Nanobody variants against a Nostoc tetratricopeptide repeat protein

The target was a tetratricopeptide repeat protein from Nostoc sp.: MLFIKFSCVAAYPHHESQSLSQFSYLHSALGEIPQAIDYGEQALAIAQNVNNSLFKGIALAVLGLAYLEAGKFVHSLRFIVASFIALPPWRGGDSKLLLALILKRFFKYLSKLSFIHLKKFIE

The starting nanobody, numbered sequentially rather than by an antibody scheme, was: QVQLVESGGALVQPGGSLRLSCAASGFTSKIPVVRWYRQAPGKEREWVAGMYLEIDLTSYEDSVKGRFTISRDDARNTVYLQMNSLKPEDTAVYYCNVLSTRQYWGQGTQVTVSS

A model of the two together, with the target as the first chain:
């Protein structure tokens, strides 16, 4: 809560999208998937409304994470690709780090899935 | 003024099909997320399906997956829910929801699946 207000909302009111993306990330980390998706969708809606590619890319990335944690791997990949497309190449340093961490986790889950021959893992 | 109007709810027999419409008006920017919810008598409103319009990605609640299809007509600013293989358990008031800068809800349309 406080770190979201400290870094984004307090300094730049139009960055509400980025603060909501941080909430989405936190809820994914806590395993609270419905809330993670809800915050990510709010972040995406605001970013699209203000027509900002950076904030759109961040929102798409955290939605990718939320769907990954939900076991929806195809959906997660669709969001990750969309995030990569939306992020500006010269401005997305912190956002590219976030995307890289999400991709690292994505491949970790894929590694588990392909190693396990069990029918328990379905999307 | 922002307005969402659902239509297409009806009484149908089990196994039947129905198409719901959600006509949106008064939005000043492109709609990013559209959802369908339903509420059966005495139950809480539940999410049924959603669509991320810019990336053309749909999601469905497990009990309706394969039977329901969300689609859109951008020219008419309308979103559809095609419901096939309807079951008595699908009986509910169906609500359209748009997430923009805030949530907007339609009035709902009644779907009844009964012999």
């Amino acid at each position: 809560m406080l770190f979201i207000k400290f870094s984004c909302v307090a300094a730049y009111p139009h960055h509400e999208s980025q603060s909501l993306s941080q909430f989405s990330y936190l809820h994914s980390a806590l395993g609270e998937i419905p809330q993670a998706i809800d915050y990510g969708e709010q972040a995406l809606a605001i970013a699209q409304n203000v027509n900002n590619s950076l904030f759109k890319g961040i929102a798409l990335a955290v939605l990718g994470l939320a769907y990954l944690e939900a076991g929806k791997f195809v959906h997660s990949l669709r969001f990750i690709v969309a995030s990569f497309i939306a992020l500006p190449p010269w401005r997305g340093g912190d956002s590219k780090l976030l995307l890289a961490l999400i991709l690292k986790r994505f491949f970790k889950y894929l590694s588990k899935l392909s190693f396990i021959h069990l029918k328990k893992f379905i999307e | 003024q922002v307005q969402l109007v659902e239509s297409g709810g009806a009484l149908v027999q089990p196994g039947g099909s129905l198409r719901l419409s959600c006509a949106a008006s008064g939005f000043t920017s492109k709609i990013p997320v559209v959802r369908w919810y339903r509420q059966a008598p005495g139950k809480e409103r539940e999410w049924v399906a959603g669509m991320y319009l810019e990336i053309d990605l749909t999601s469905y609640e497990d009990s309706v997956k394969g039977r329901f299809t969300i689609s859109r007509d951008d020219a008419r600013n309308t979103v559809y829910l095609q419901m096939n293989s309807l079951k008595p358990e699908d009986t509910a008031v169906y609500y359209c929801n748009v997430l923009s800068t805030r949530q907007y809800w339609g009035q709902g349309t009644q779907v009844t699946v009964s012999s």

All structures and binding outcomes here were predicted, and none was measured.

The first variant combined Ser29→His in the nanobody's CDR1 with Tyr52→Val in CDR2. Ser29 had hydrogen-bonded to target Asn49, while Tyr52 had hydrogen-bonded to target Glu41 and Tyr67 and rested against both and Phe79. Predicted binding was far weaker. No reliable complex emerged, and the two effects could not be separated.

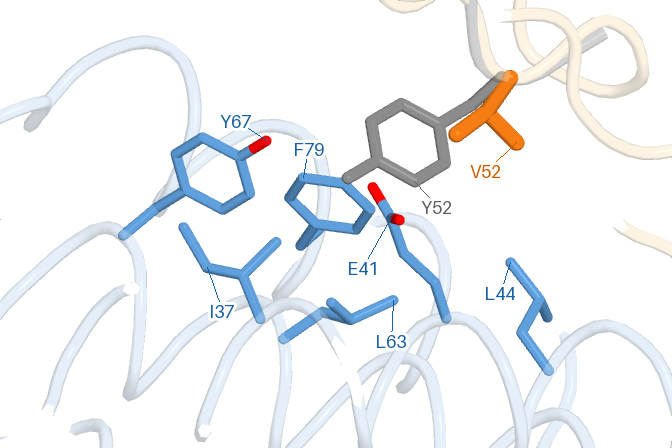
Tyr52→Val overlaid on the earlier pose, with the old side chain gray, the new one orange and target residues, including Glu41, Tyr67 and Phe79, blue. Here and below, any dashes link polar atoms that lie close in one sampled model; only those that persist from model to model count as bonds in the text.

Tyr52→Trp was paired with Glu54→Arg, which replaced the CDR2 partner in a salt bridge with target Lys56. This variant was predicted to bind much more weakly than the start, and its placement was uncertain. Arginine may have repelled the lysine, and tryptophan may have fitted the tyrosine's site poorly.

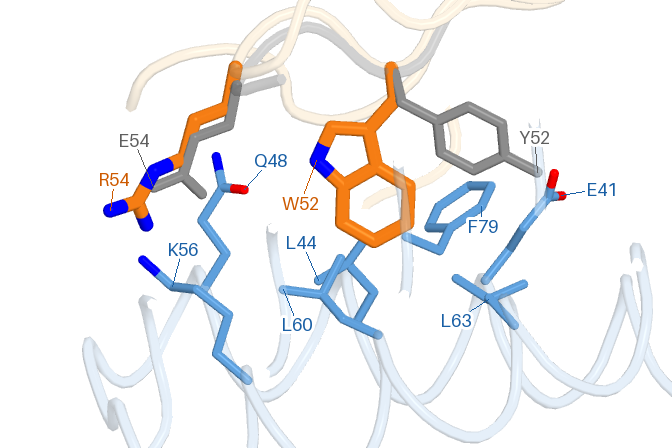
Tyr52→Trp and Glu54→Arg overlaid on the earlier pose near target Glu41, Lys56 and Phe79.

Ser29→Gly with Tyr52→Phe removed the hydroxyls facing target Asn49 and the Glu41 and Tyr67 pair, respectively. The combination was expected to reduce affinity sharply and gave no dependable pose. Phenylalanine retained the ring, so the tyrosine hydroxyl may have mattered, although glycine could have contributed.

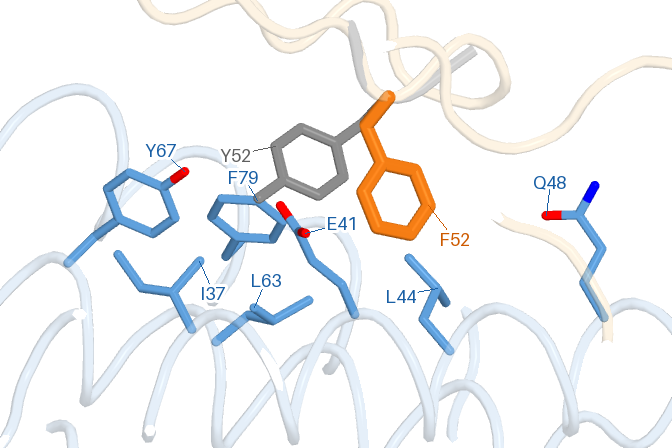
Tyr52→Phe overlaid on the earlier pose near target Glu41, Tyr67 and Phe79.

Tyr52→Ile came with Leu99→Asn in CDR3, where leucine had lain against target Glu41 and Gln42. The result was a far poorer predicted binder with no settled position. Losing the tyrosine's hydrogen bonds, the leucine's nonpolar surface or both could have explained it.

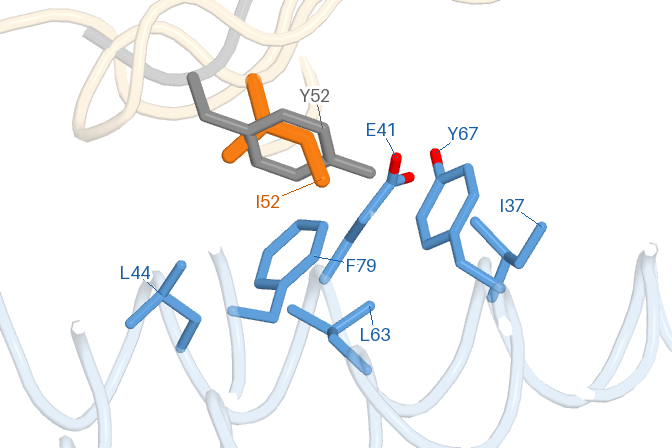
Tyr52→Ile near target Glu41, Tyr67 and Phe79.

The next variant carried Tyr52→Arg and Thr58→Ala in CDR2. Thr58 had formed a backbone hydrogen bond with target His75. The pair was predicted to impair binding severely, leaving no trustworthy interface. Since alanine can keep a backbone bond, arginine seemed the likelier cause.

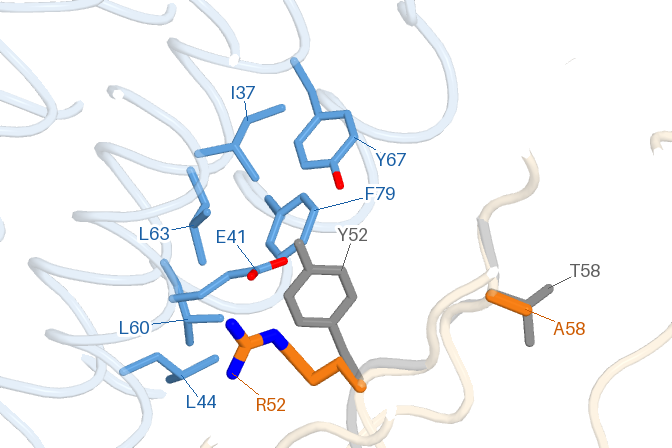
Tyr52→Arg and Thr58→Ala overlaid on the earlier pose, with target Glu41, Tyr67 and Phe79.

Tyr52→Val was then made alone, changing the residue that met target Glu41, Tyr67 and Phe79. Predicted binding was far weaker, again without a credible complex, so this mutation was sufficient for the loss. Valine presumably could supply neither the ring's packing nor the hydroxyl's bonds. The start remained the best design so far.

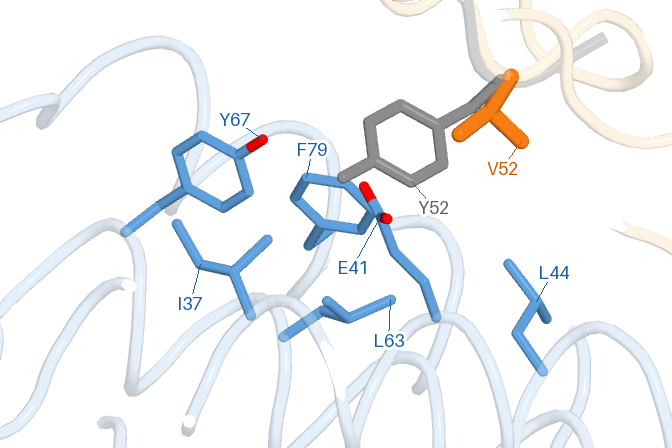
Tyr52→Val overlaid on the earlier pose among target Glu41, Leu44, Tyr67 and Phe79.

Pro32→Ala and Arg35→Lys changed CDR1, where proline had touched target Ala45 and Gln48 and arginine had formed a salt bridge with target Glu41. This variant was predicted to bind much more tightly and became the best design so far. Ala32 kept only the Ala45 contact, and Lys35 preserved the bridge. Nanobody Leu99 exchanged target Gln42 for Ala45, and nanobody Ser59 lost its hydrogen bond to target His75. These contacts did not explain so large a gain, and neither mutation could be credited alone.

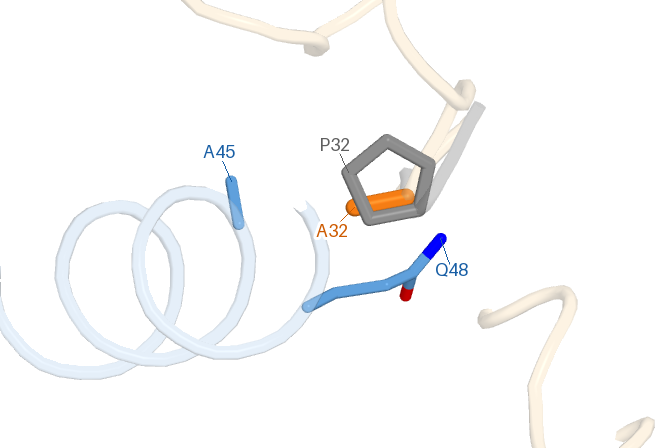
Pro32→Ala beside target Ala45 and Gln48.

On that background, Ser29→Phe replaced a residue now only grazing target Asn49, and Lys35→Arg restored the original partner of target Glu41. The pair was expected to reduce affinity greatly, and no convincing pose was found. Phenylalanine may have crowded the loop, or the reversion may have undone a benefit of lysine.

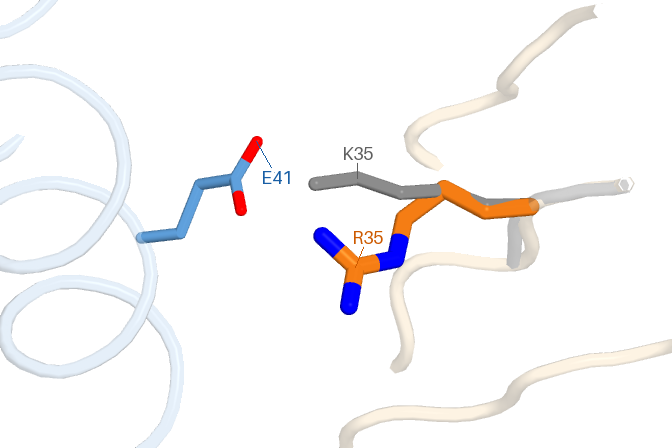
Lys35→Arg overlaid on the earlier pose beside target Glu41.

Lys30→Thr, at a CDR1 position in faint contact with target Gln48, was tested with Tyr52→Phe, at the site facing target Glu41, Tyr67 and Phe79. This was a much poorer predicted binder that could not be placed reliably. A similar loss with a different companion mutation strengthened the suspicion that the tyrosine hydroxyl mattered.

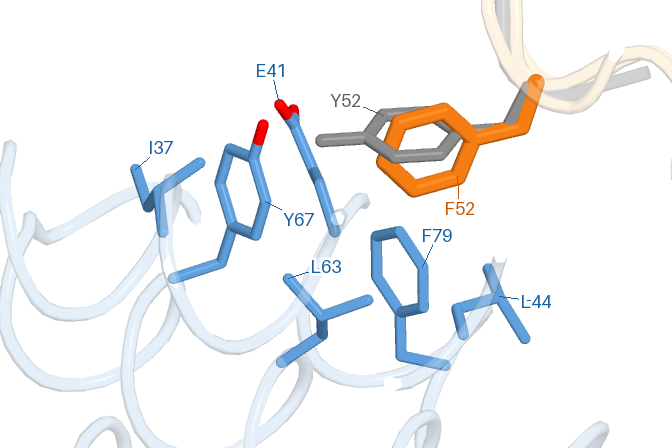
Tyr52→Phe overlaid on the earlier pose among target Glu41, Leu63, Tyr67 and Phe79.

Ser29→Gly alone removed the side chain from a residue that just brushed target Asn49. It was predicted to improve binding and was carried forward. Gly29 remained marginal to the interface, while nanobody Glu54 gained contact with target Gln48. Glycine's small size or flexibility may have let the loops settle better. The result also pointed to Tyr52→Phe as the problem in their earlier pairing, although the background differed.

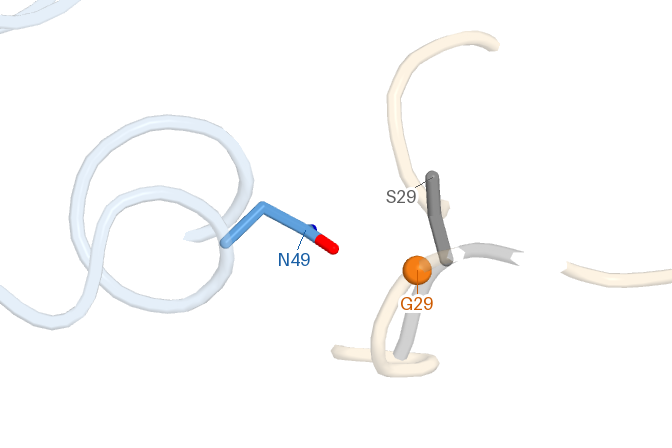
Ser29→Gly beside target Asn49.

Gly29→Phe, near target Asn49, was combined with Ile55→Leu in CDR2. Ile55 had leaned on target Phe79 and made a backbone hydrogen bond with target Arg78. Predicted binding was far weaker, with no well-defined complex. Both variants containing Phe29 had fared badly, suggesting that bulk was unwelcome there, though leucine's different branching may also have hurt.

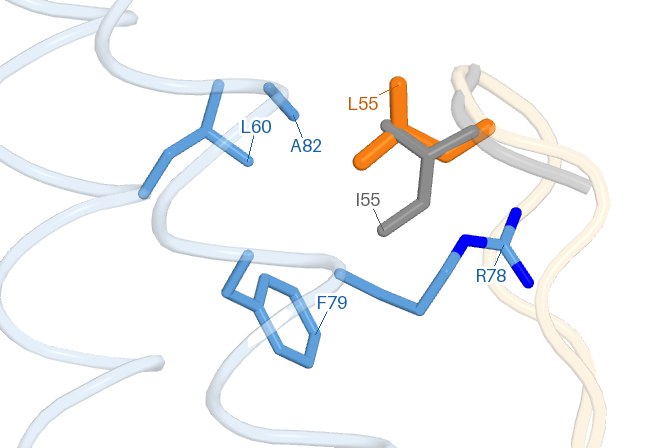
Ile55→Leu overlaid on the earlier pose near target Leu60, Arg78, Phe79 and Ala82.

Ser59→Asn in CDR2 accompanied Thr101→Ser in CDR3. Ser59 had rested against target His75, and Thr101 had scarcely reached target Asn49. The pair was expected to enhance affinity, and both mutations joined the best design so far. Asn59 kept the His75 contact and added a hydrogen bond to target Tyr67, while Ser101 stayed peripheral. The longer reach of the amide was a plausible reason, but it was not tested separately.

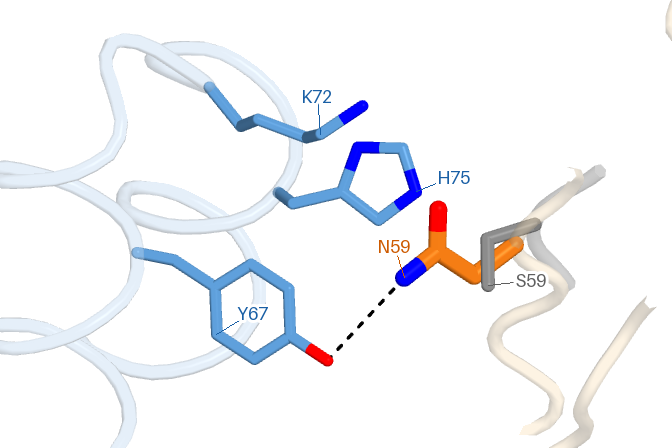
Ser59→Asn near target Tyr67, Lys72 and His75.

Leu99→Thr and Ser100→Asp altered CDR3. Leucine had sat against target Glu41 and Ala45, and serine had lightly touched target Ala45 and Asn49. The variant was predicted to bind more weakly and was set aside. Asp100 hydrogen-bonded to Asn49, but Thr99 only skimmed target Glu41, Gln42 and Ala45. The lost packing probably outweighed any benefit from the new bond.

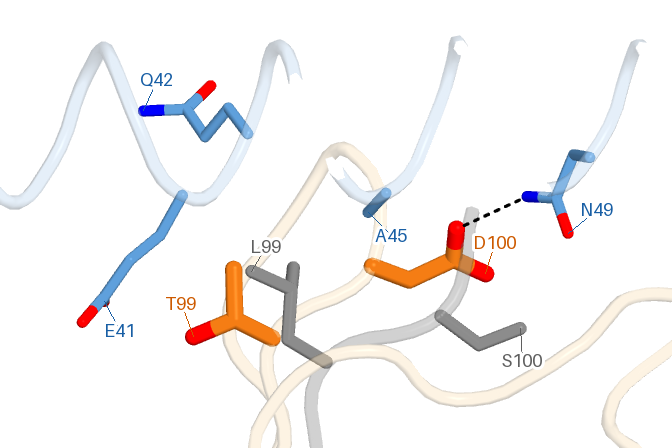
Leu99→Thr and Ser100→Asp near target Glu41, Gln42, Ala45 and Asn49.

Leu99→Val alone shortened the same side chain facing target Glu41 and Ala45. It was predicted to impair binding. Valine kept Glu41 but lost Ala45, although nanobody Gln103 gained a hydrogen bond to target Asp38. Together with the threonine and asparagine variants, this suggested that the position needed leucine's nonpolar reach along the target helix.

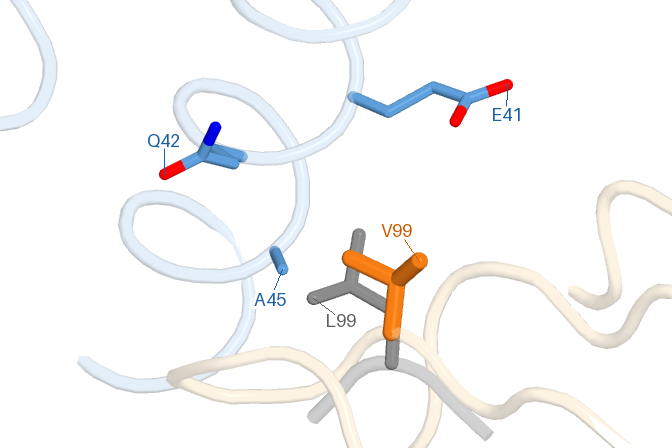
Leu99→Val near target Glu41, Gln42 and Ala45.

Lys30→Gln replaced a residue that by then made a backbone hydrogen bond with target Asn49. Predicted binding was essentially unchanged, and lysine was retained. Gln30 made the same bond, which probably depended little on the side chain.

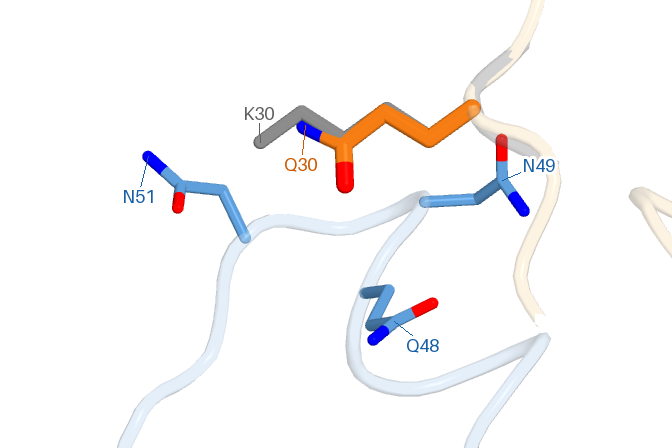
Lys30→Gln near target Gln48, Asn49 and Asn51.

Ala32→Tyr put an aromatic ring where alanine had nestled against target Ala45. This was a far poorer predicted binder, with no reliable pose. There was probably too little room between CDR1 and the target helix for the ring.

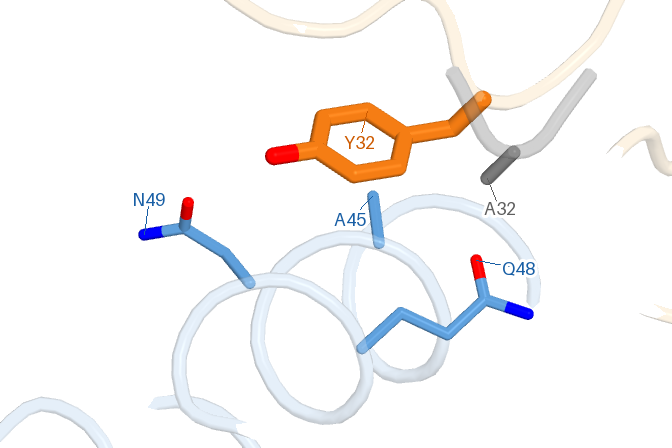
Ala32→Tyr near target Ala45, Gln48 and Asn49.

Val33→Pro in CDR1 was paired with Asn59→Ile. Valine had contacted target Glu41, while asparagine had bonded to target Tyr67 and touched His75. The variant was predicted to bind much more weakly. Pro33 still met Glu41, and Ile59 lay against Tyr67 and His75 without the hydrogen bond. Nanobody Ile55 gained target Leu60, but nanobody Tyr52, Glu54 and Leu57 lost packing against target Tyr67, Lys56 and His75, respectively. The missing bond or proline's backbone constraint may have unsettled CDR2.

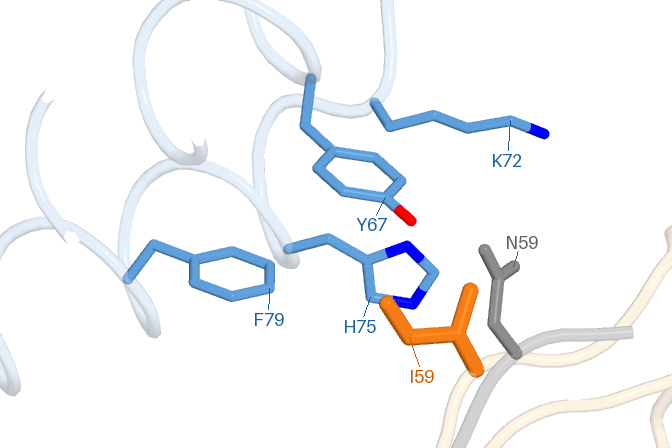
Asn59→Ile near target Tyr67, His75 and Phe79.

The best design overall carried Ser29→Gly, Pro32→Ala, Arg35→Lys, Ser59→Asn and Thr101→Ser, and was predicted to bind far more tightly than the start: QVQLVESGGALVQPGGSLRLSCAASGFTGKIAVVKWYRQAPGKEREWVAGMYLEIDLTNYEDSVKGRFTISRDDARNTVYLQMNSLKPEDTAVYYCNVLSSRQYWGQGTQVTVSS

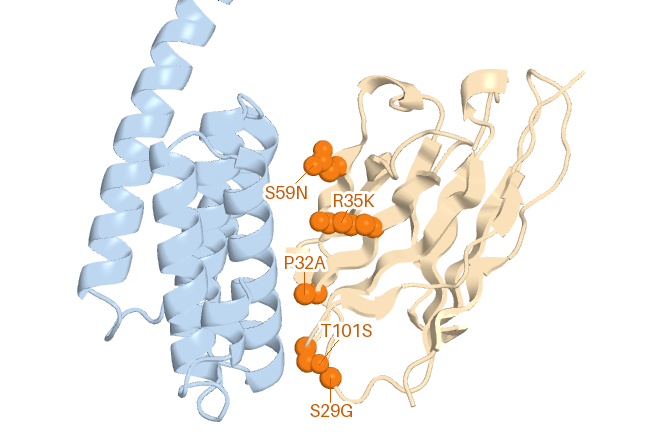
The final complex, with the target pale blue, the nanobody pale orange and side chains differing from the start as orange spheres.

The predictions favored an interface built around nanobody Tyr52, with its ring against target Phe79 and its hydrogen bonds to target Glu41 and Tyr67. Every variant replacing it fared far worse, though only valine was tested alone. They also favored leucine at 99 across target Glu41 and Ala45, a small residue at 32 against Ala45, and glycine at 29. Lysine at 35 opposite target Glu41 and a hydrogen-bonding asparagine at 59 opposite target Tyr67 each belonged to a favorable pair. The best model retained an acidic Glu54 against target Lys56 and nonpolar Ile55 and Leu57 against target Phe79, while position 30 accepted lysine or glutamine. The predictions argued against removing Tyr52, shortening Leu99 or placing a large ring at 32. Less certainly, because these came only in pairs, they disfavored bulk at 29, proline at 33, a positive charge at 54 and a nonpolar residue at 59.